The target is a type II toxin-antitoxin system PemK/MazF family toxin from Lactobacillaceae.

Target sequence: MTNIHPMQLYIANVPFDEGHISKVRPALVIEVTAQRVIVFKITSQHSNKSDFIQRLYYPIKQWQLAGLNEPSYVDTHRAYALTRERVFAYRPIGELTLLDVVNLSTFLKQQHFL

Starting minibinder sequence: QEEFFFDLDDDELRELLRRLIRTFANSRGFSRDEEREIERAAPDDPEEGLLHALKILASNAGDSDRELSRLLRSFFRFIFSRFRRRRQ

All structures and binding effects here are computed estimates, and only experiments could confirm them.

What happens when the starting binder takes two swaps in helix 3, E48V and L54Y?

Result: Computed binding goes down sharply. Binder E48 lightly brushes target K109, and binder L54 grazes target V102. The candidate has no reliable placement on the target, so its new contacts cannot be read. Losing a negative charge near lysine could hurt, as could adding a bulky polar ring near valine. The starting design stays.

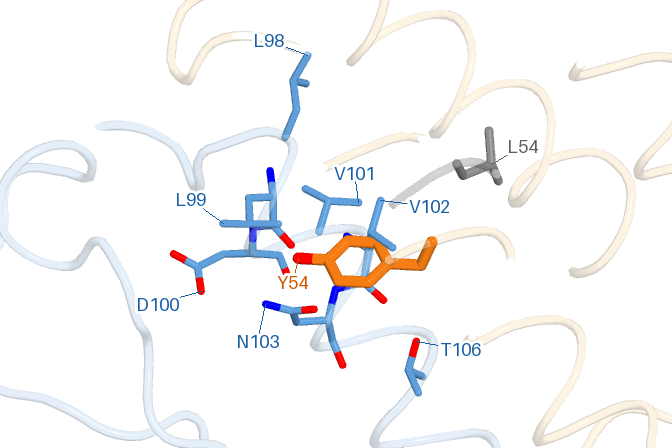
L54Y is overlaid on the earlier pose near target L98, L99, V102 and T106, with the old side chain gray, the new one orange and target residues blue. Throughout, dashed lines are the polar contacts of just the one model drawn; the text follows the consensus of the predictions, so the two can differ.

How does the binder fare with L72T, in helix 4?

Result: This candidate comes out far ahead in the prediction and becomes the best design so far. Leucine lies against target L98 and V102, whereas threonine meets L98 and V101. Elsewhere, binder L54 settles against target V102, A58 against L99, and S69 against L98. The shorter side chain probably lets helices 3 and 4 fit more closely around this hydrophobic stretch of the target.

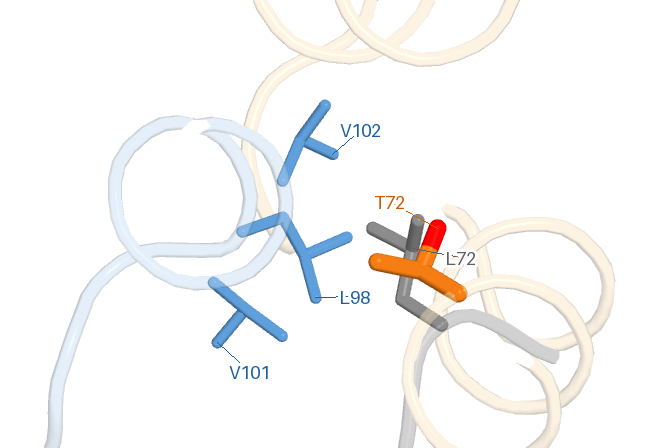
L72T is shown with target L98, V101 and V102.

With T72 in place, what does F80W do in helix 4?

Result: Computed binding is essentially unchanged. Phenylalanine contacts target I30, E31, F40 and A79. Tryptophan keeps I30 and F40, trades A79 for I38, and hydrogen-bonds to E31, while binder R87 loses its hydrogen bond to target Q111. This mostly hydrophobic patch seems to accept either ring, and F80 is kept.

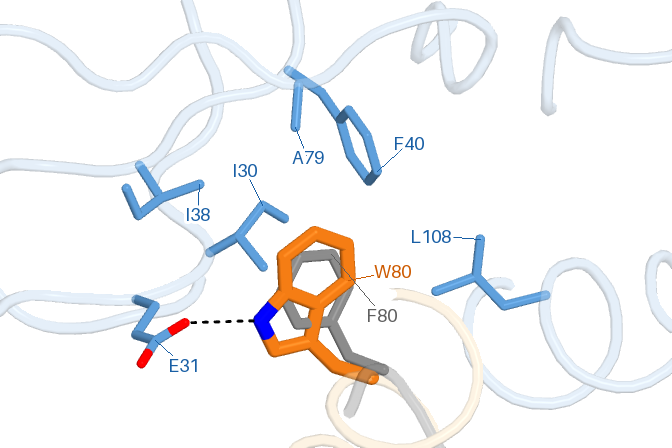
F80W is shown among target I30, E31, I38, F40, A79 and L108.

What follows from reversing a charge in helix 3 with E47R?

Result: The swap is predicted to weaken binding greatly and is dropped. Binder E47 rests against target K109, and with arginine the model finds no dependable binding position. The likely reason is that a positive side chain repels a lysine that glutamate complements.

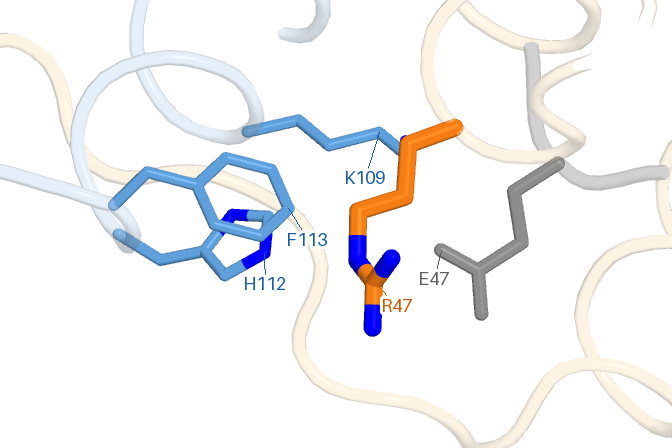
E47R is overlaid on the earlier pose beside target K109, H112 and F113.

How do D63V, in the loop before helix 4, and S69M, within that helix, work together?

Result: The pair falls far behind in the prediction and is set aside. Binder D63 touches target T97 and L98 and hydrogen-bonds to the L98 backbone, while binder S69 also lies against L98. The candidate's placement is too uncertain to give new contacts. Valine's side chain cannot hydrogen-bond, and methionine may crowd the site, but neither swap is tested alone.

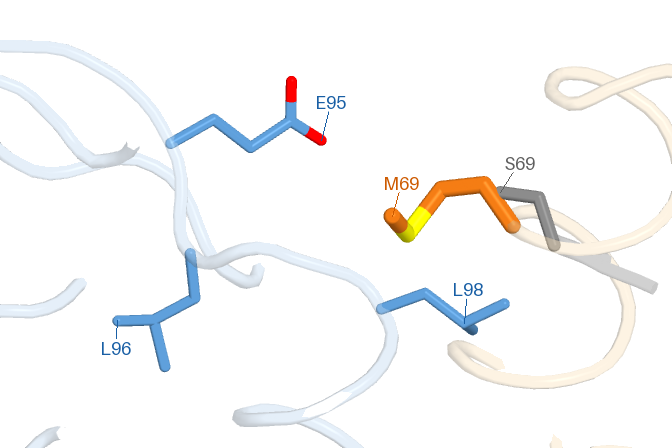
S69M is shown near target E95, L96 and L98.

What if E47R is combined with L51A, one turn along helix 3?

Result: Computed binding drops steeply, and neither swap is kept. Binder E47 normally meets target K109, and binder L51 meets target T106; this candidate cannot be placed with confidence. E47R already has this effect alone, so the cost of trimming leucine to alanine remains unknown.

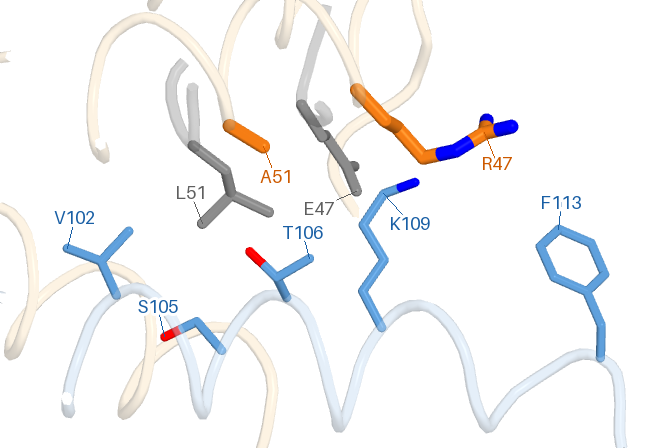
L51A and E47R are overlaid on the earlier pose near target V102, S105, T106, K109 and F113.

What is the effect of R84I, near the end of helix 4?

Result: The prediction comes out about level. In the best design so far, binder R84 only skims target E31 and I38. Isoleucine makes no lasting contact, and binder R87 loses its hydrogen bond to target Q111. The arginine appears to contribute little here, but replacing it gains nothing, so it stays.

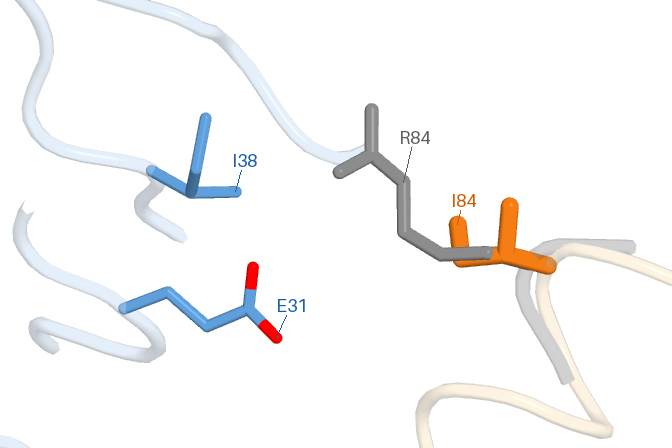
R84I is shown with target E31 and I38.

How does the binder respond to D45F, in the loop before helix 3?

Result: Computed binding goes down by a large margin, so D45 is retained. The aspartate forms a salt bridge with target K109, which phenylalanine merely grazes. Binder A58 also loses target L99, and binder R87 its hydrogen bond to target Q111. Like E47R, this suggests that K109 needs acidic neighbours.

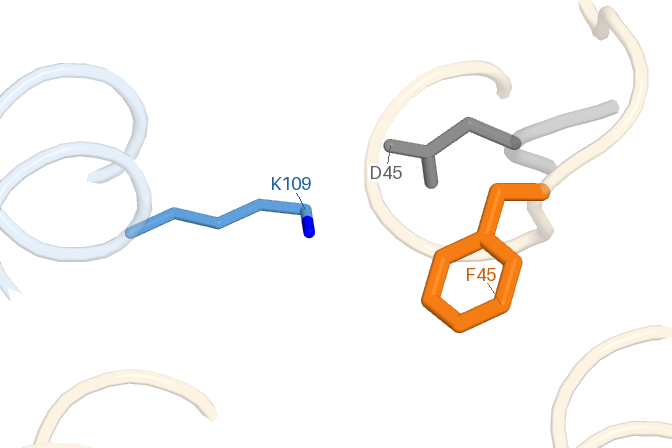
D45F is shown beside target K109.

What comes of pairing L54Q in helix 3 with R86K in helix 4?

Result: Together they are predicted to weaken binding severely, and both are discarded. Binder L54 sits against target V102, and binder R86 against target H112. No trustworthy arrangement emerges for the candidate. Polar glutamine seems a poor partner for valine, though the change to lysine, which keeps the charge, may also matter.

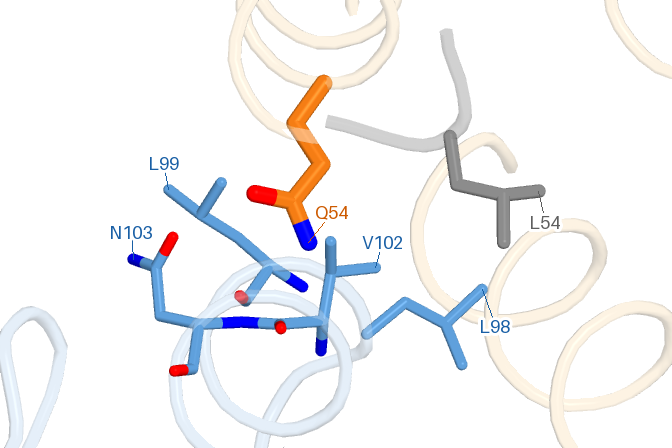
L54Q is overlaid on the earlier pose near target L98, L99, V102 and N103.

What does L51M do on its own in helix 3?

Result: The candidate comes out behind in the prediction, and L51 stays. Leucine contacts target T106, and methionine reaches both T106 and K109. Binder F75 gains target S105, while binder R87 loses its hydrogen bond to target Q111. These contacts do not readily explain the decline, since that bond is also lost in candidates that score level.

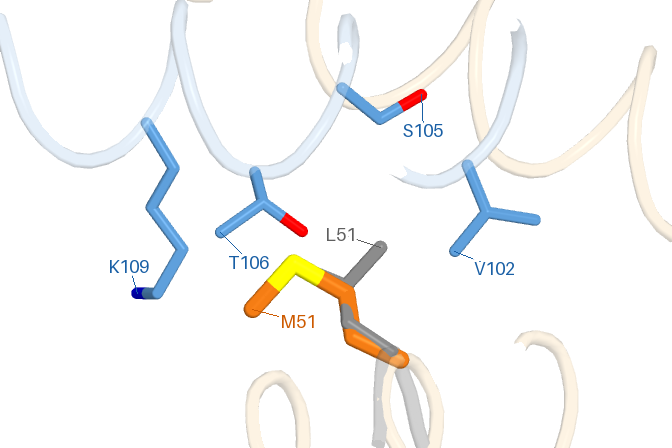
L51M is shown with target V102, S105, T106 and K109.

How does the design fare with L54F in helix 3 and F76Y in helix 4?

Result: Computed binding falls a long way, and the pair is left behind. Binder L54 covers target V102, while binder F76 nestles among target M7, I30, V101, L104, S105 and L108. The model cannot settle on a position for the candidate. Tyrosine's hydroxyl may be hard to bury in that largely nonpolar pocket, or a ring at 54 may be too big.

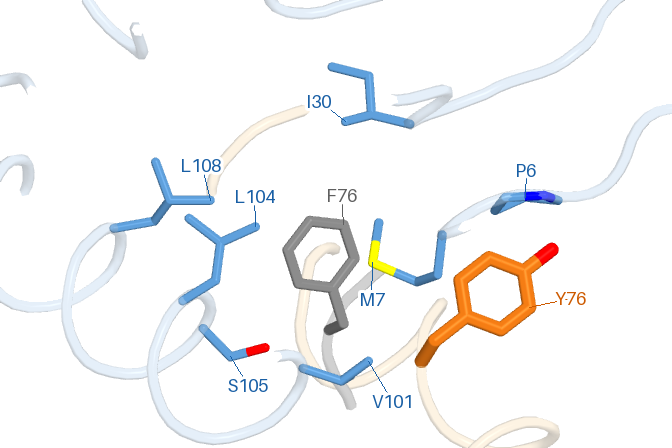
F76Y is shown among target P6, M7, I30, V101, L104, S105 and L108.

What happens with S59K in helix 3 and F83W in helix 4?

Result: Computed binding goes up, and this candidate becomes the best design so far. Serine hardly reaches target L99, whereas lysine lies against it. Binder F83 contacts target F40, L108 and Q111; tryptophan keeps F40 and L108, adds A79 and F113, and hydrogen-bonds to Q111. Binder R86 gains a hydrogen bond to the target L108 backbone, and binder R87 gives up its bond to Q111.

The larger ring with its NH donor, and lysine's long hydrocarbon stem, both plausibly help. Because they arrive together, the credit belongs to the pair.

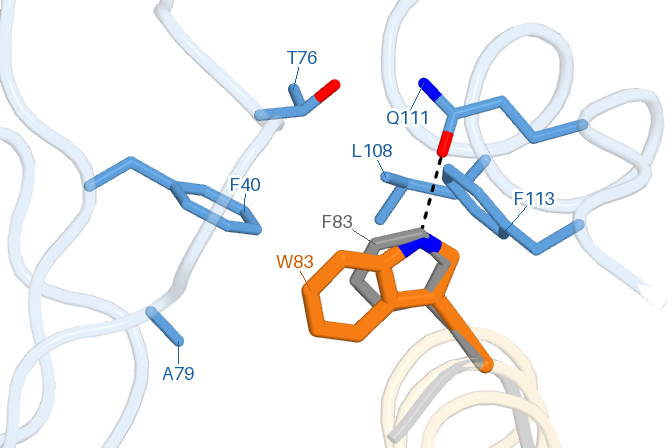
F83W is shown among target F40, T76, A79, L108, Q111 and F113.

Building on T72, K59 and W83, what do L51T and T72F do?

Result: They put the candidate far behind in the prediction and are not adopted. Threonine at 51 only brushes target V102 and T106, loosening leucine's hold on T106. Phenylalanine at 72 adds target V102 to L98 and V101. Binder K55 gains target V102, and binder R73 gains target P6 and M7. However, binder K59 and S69 lose target L99 and L98, and binder E48 loses a hydrogen bond to target Q110.

Bulk at 72 may undo the close fit, consistent with threonine outperforming leucine, although L51T could share the blame.

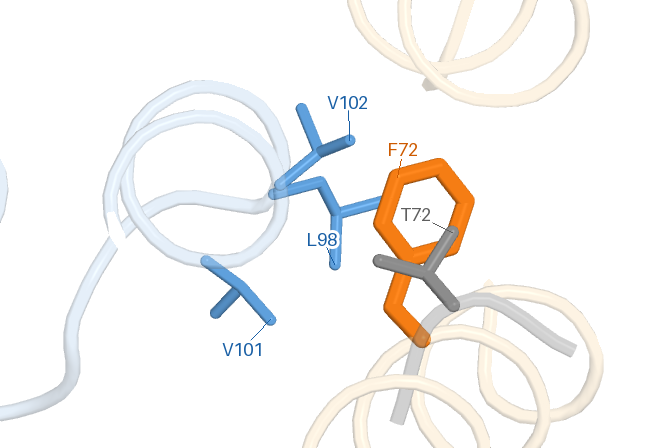
T72F is shown with target L98, V101 and V102.

What is the effect of shortening a helix 4 side chain with I79V?

Result: Computed binding holds steady. Isoleucine and valine both lie against target S105 and K109, so the extra carbon appears dispensable. With no gain, the design keeps I79.

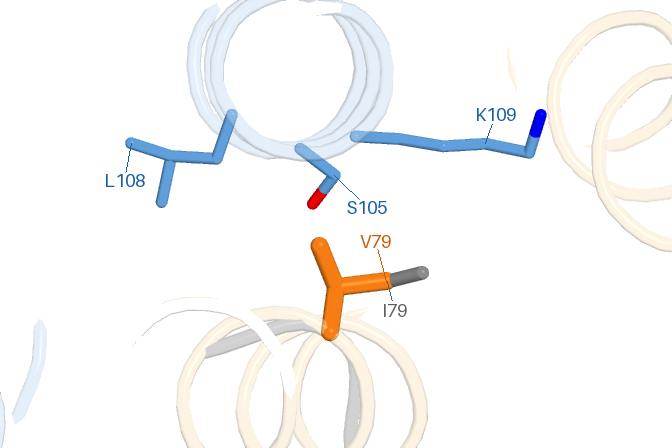
I79V is shown with target S105, L108 and K109.

How do G62W, in the loop before helix 4, and R77N, within it, affect the prediction?

Result: They are predicted to weaken binding and are not carried forward. Binder position 62 scarcely touches target L98 as either glycine or tryptophan. Position 77 trades a faint contact with target E31 for one with I30. Binder D63 now leans on target L98 but loses its backbone hydrogen bond there and its contact with T97. Binder E48 loses its bond to target Q110, while binder R73 gains target M7. Replacing flexible glycine may distort the loop, though R77N's part is unresolved.

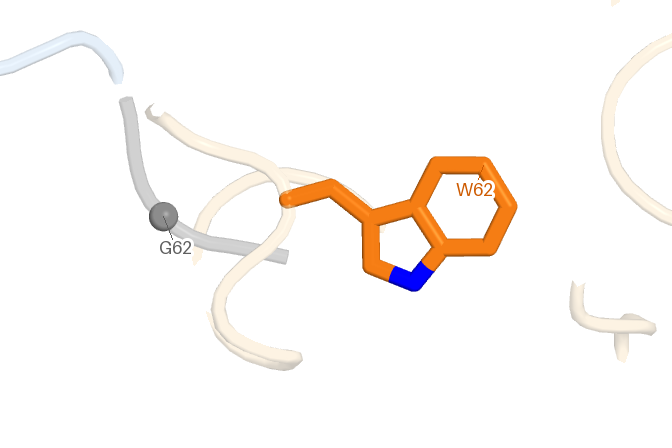
G62W is shown, with no target residue close enough to be drawn.

What results from L54S in helix 3 together with R87N at the end of helix 4?

Result: The candidate trails far behind in the prediction, so L54 and R87 remain. Serine still meets target V102, but offers less nonpolar surface than leucine. Asparagine keeps target F113 yet loses arginine's hydrogen bonds to the backbone of target T76 and H77, probably for lack of reach. Binder E47 gains a salt bridge with target K109 and binder L51 gains target S105, while binder E48 loses its bond to target Q110. Either swap could account for the drop.

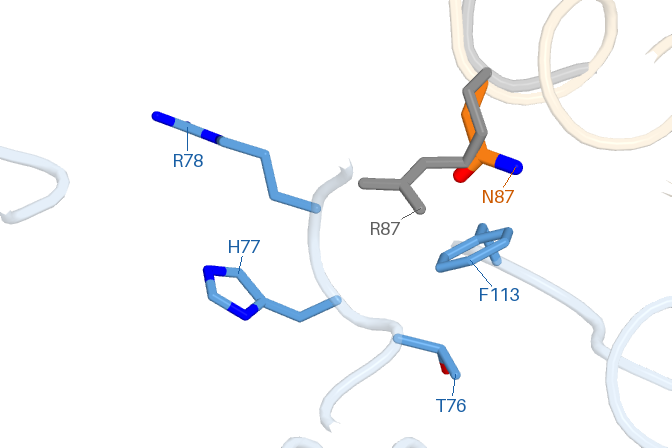
R87N is shown with target T76, H77, R78 and F113.

What does R14K do in helix 1?

Result: The prediction hardly moves, and R14 is kept. Neither side chain makes a persistent contact with the target, and the charge is preserved. Binder R73 picks up target M7, with no evident benefit.

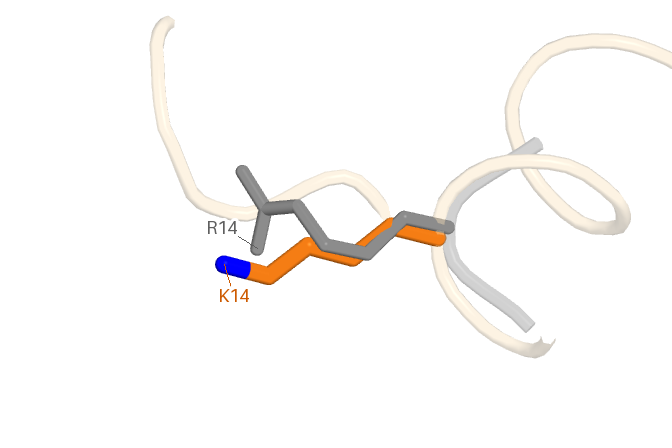
R14K is shown, with no target residue near enough to appear.

How does the binder fare with D63F in the loop and S69G in helix 4?

Result: Computed binding goes down heavily, and both swaps are rejected. Phenylalanine loses aspartate's contact with target T97 and its hydrogen bond to the L98 backbone, while glycine only grazes L98. The binder shifts: its L50 meets target V102, and its L51 meets target L98 and L99. Binder D45, E47 and E48 lose their salt bridges or close contact with target K109. The loop may help hold the whole interface in register, although glycine could also destabilize helix 4.

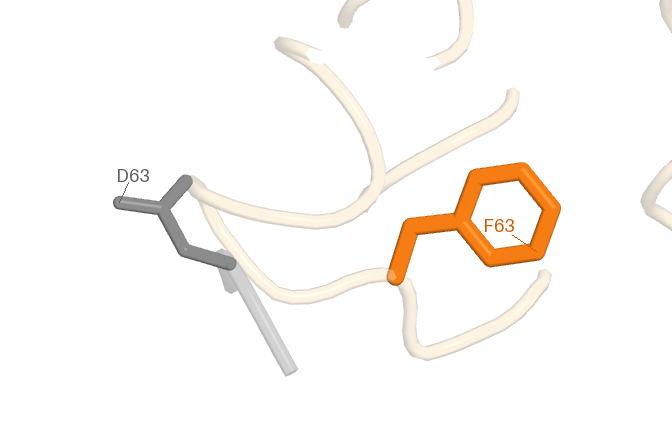
D63F is shown with the old binder overlaid on the new pose, and no target residue is close enough to be drawn.

What happens with E47W and A58L, both in helix 3?

Result: This pair is predicted to weaken binding substantially and is not kept. Tryptophan still rests on target K109 but lacks glutamate's charge. Leucine at 58 keeps target L98 and trades L99 for V102, which binder K55 also gains. Binder L68 loses target L98, and binder D63 loses both target T97 and its hydrogen bond to the L98 backbone. The larger residue at 58 may push the loop away, but the lost charge could matter too.

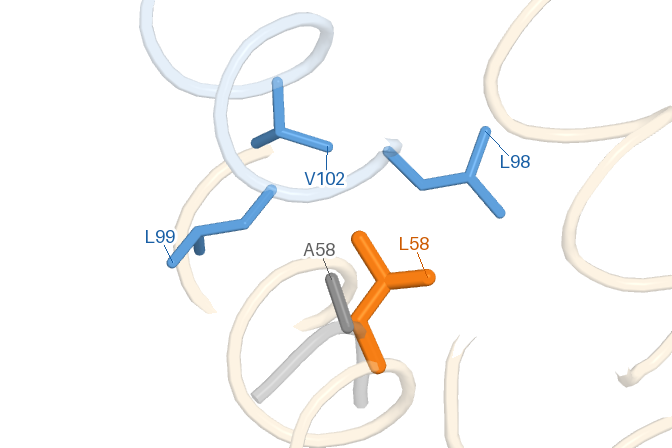
A58L is shown with target L98, L99 and V102.

The best design overall carries S59K, L72T and F83W. It comes out far ahead of the start in the prediction, with a confidently modelled interface.

Final sequence: QEEFFFDLDDDELRELLRRLIRTFANSRGFSRDEEREIERAAPDDPEEGLLHALKILAKNAGDSDRELSRLTRSFFRFIFSRWRRRRQ

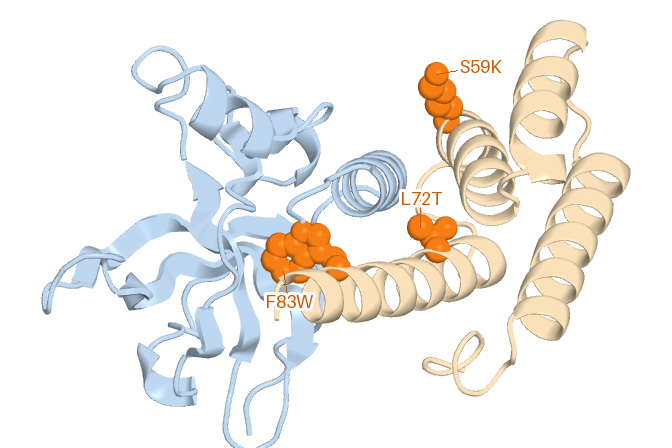
The whole final complex is shown with the target pale blue, the binder pale orange and the side chains that differ from the start as orange spheres.

The predictions favor a close fit around target L98, L99, V101 and V102. Threonine at binder position 72 has the clearest support, alongside L54, A58, L68 and S69, with K59 reaching target L99. Binder D63 supplies a hydrogen bond to the target L98 backbone. Every candidate that replaces L54 or D63 falls far behind, though always with a second swap.

Along helix 4, the predictions favor aromatic rings: F76 in the pocket by target M7, I30 and L104, phenylalanine or tryptophan at 80 by target I30 and F40, and W83, adopted together with K59, by target L108, Q111 and F113. Binder R86 and R87 add hydrogen bonds to the target backbone, while positions 79 and 84 tolerate the swaps tried.

Near target K109, the predictions favor acidic side chains at binder positions 45 and 47, joined by E48, and leucine over methionine at 51 beside target T106. They argue against removing or reversing those charges and, less conclusively, against adding bulk at 58, 62, 69 or 72.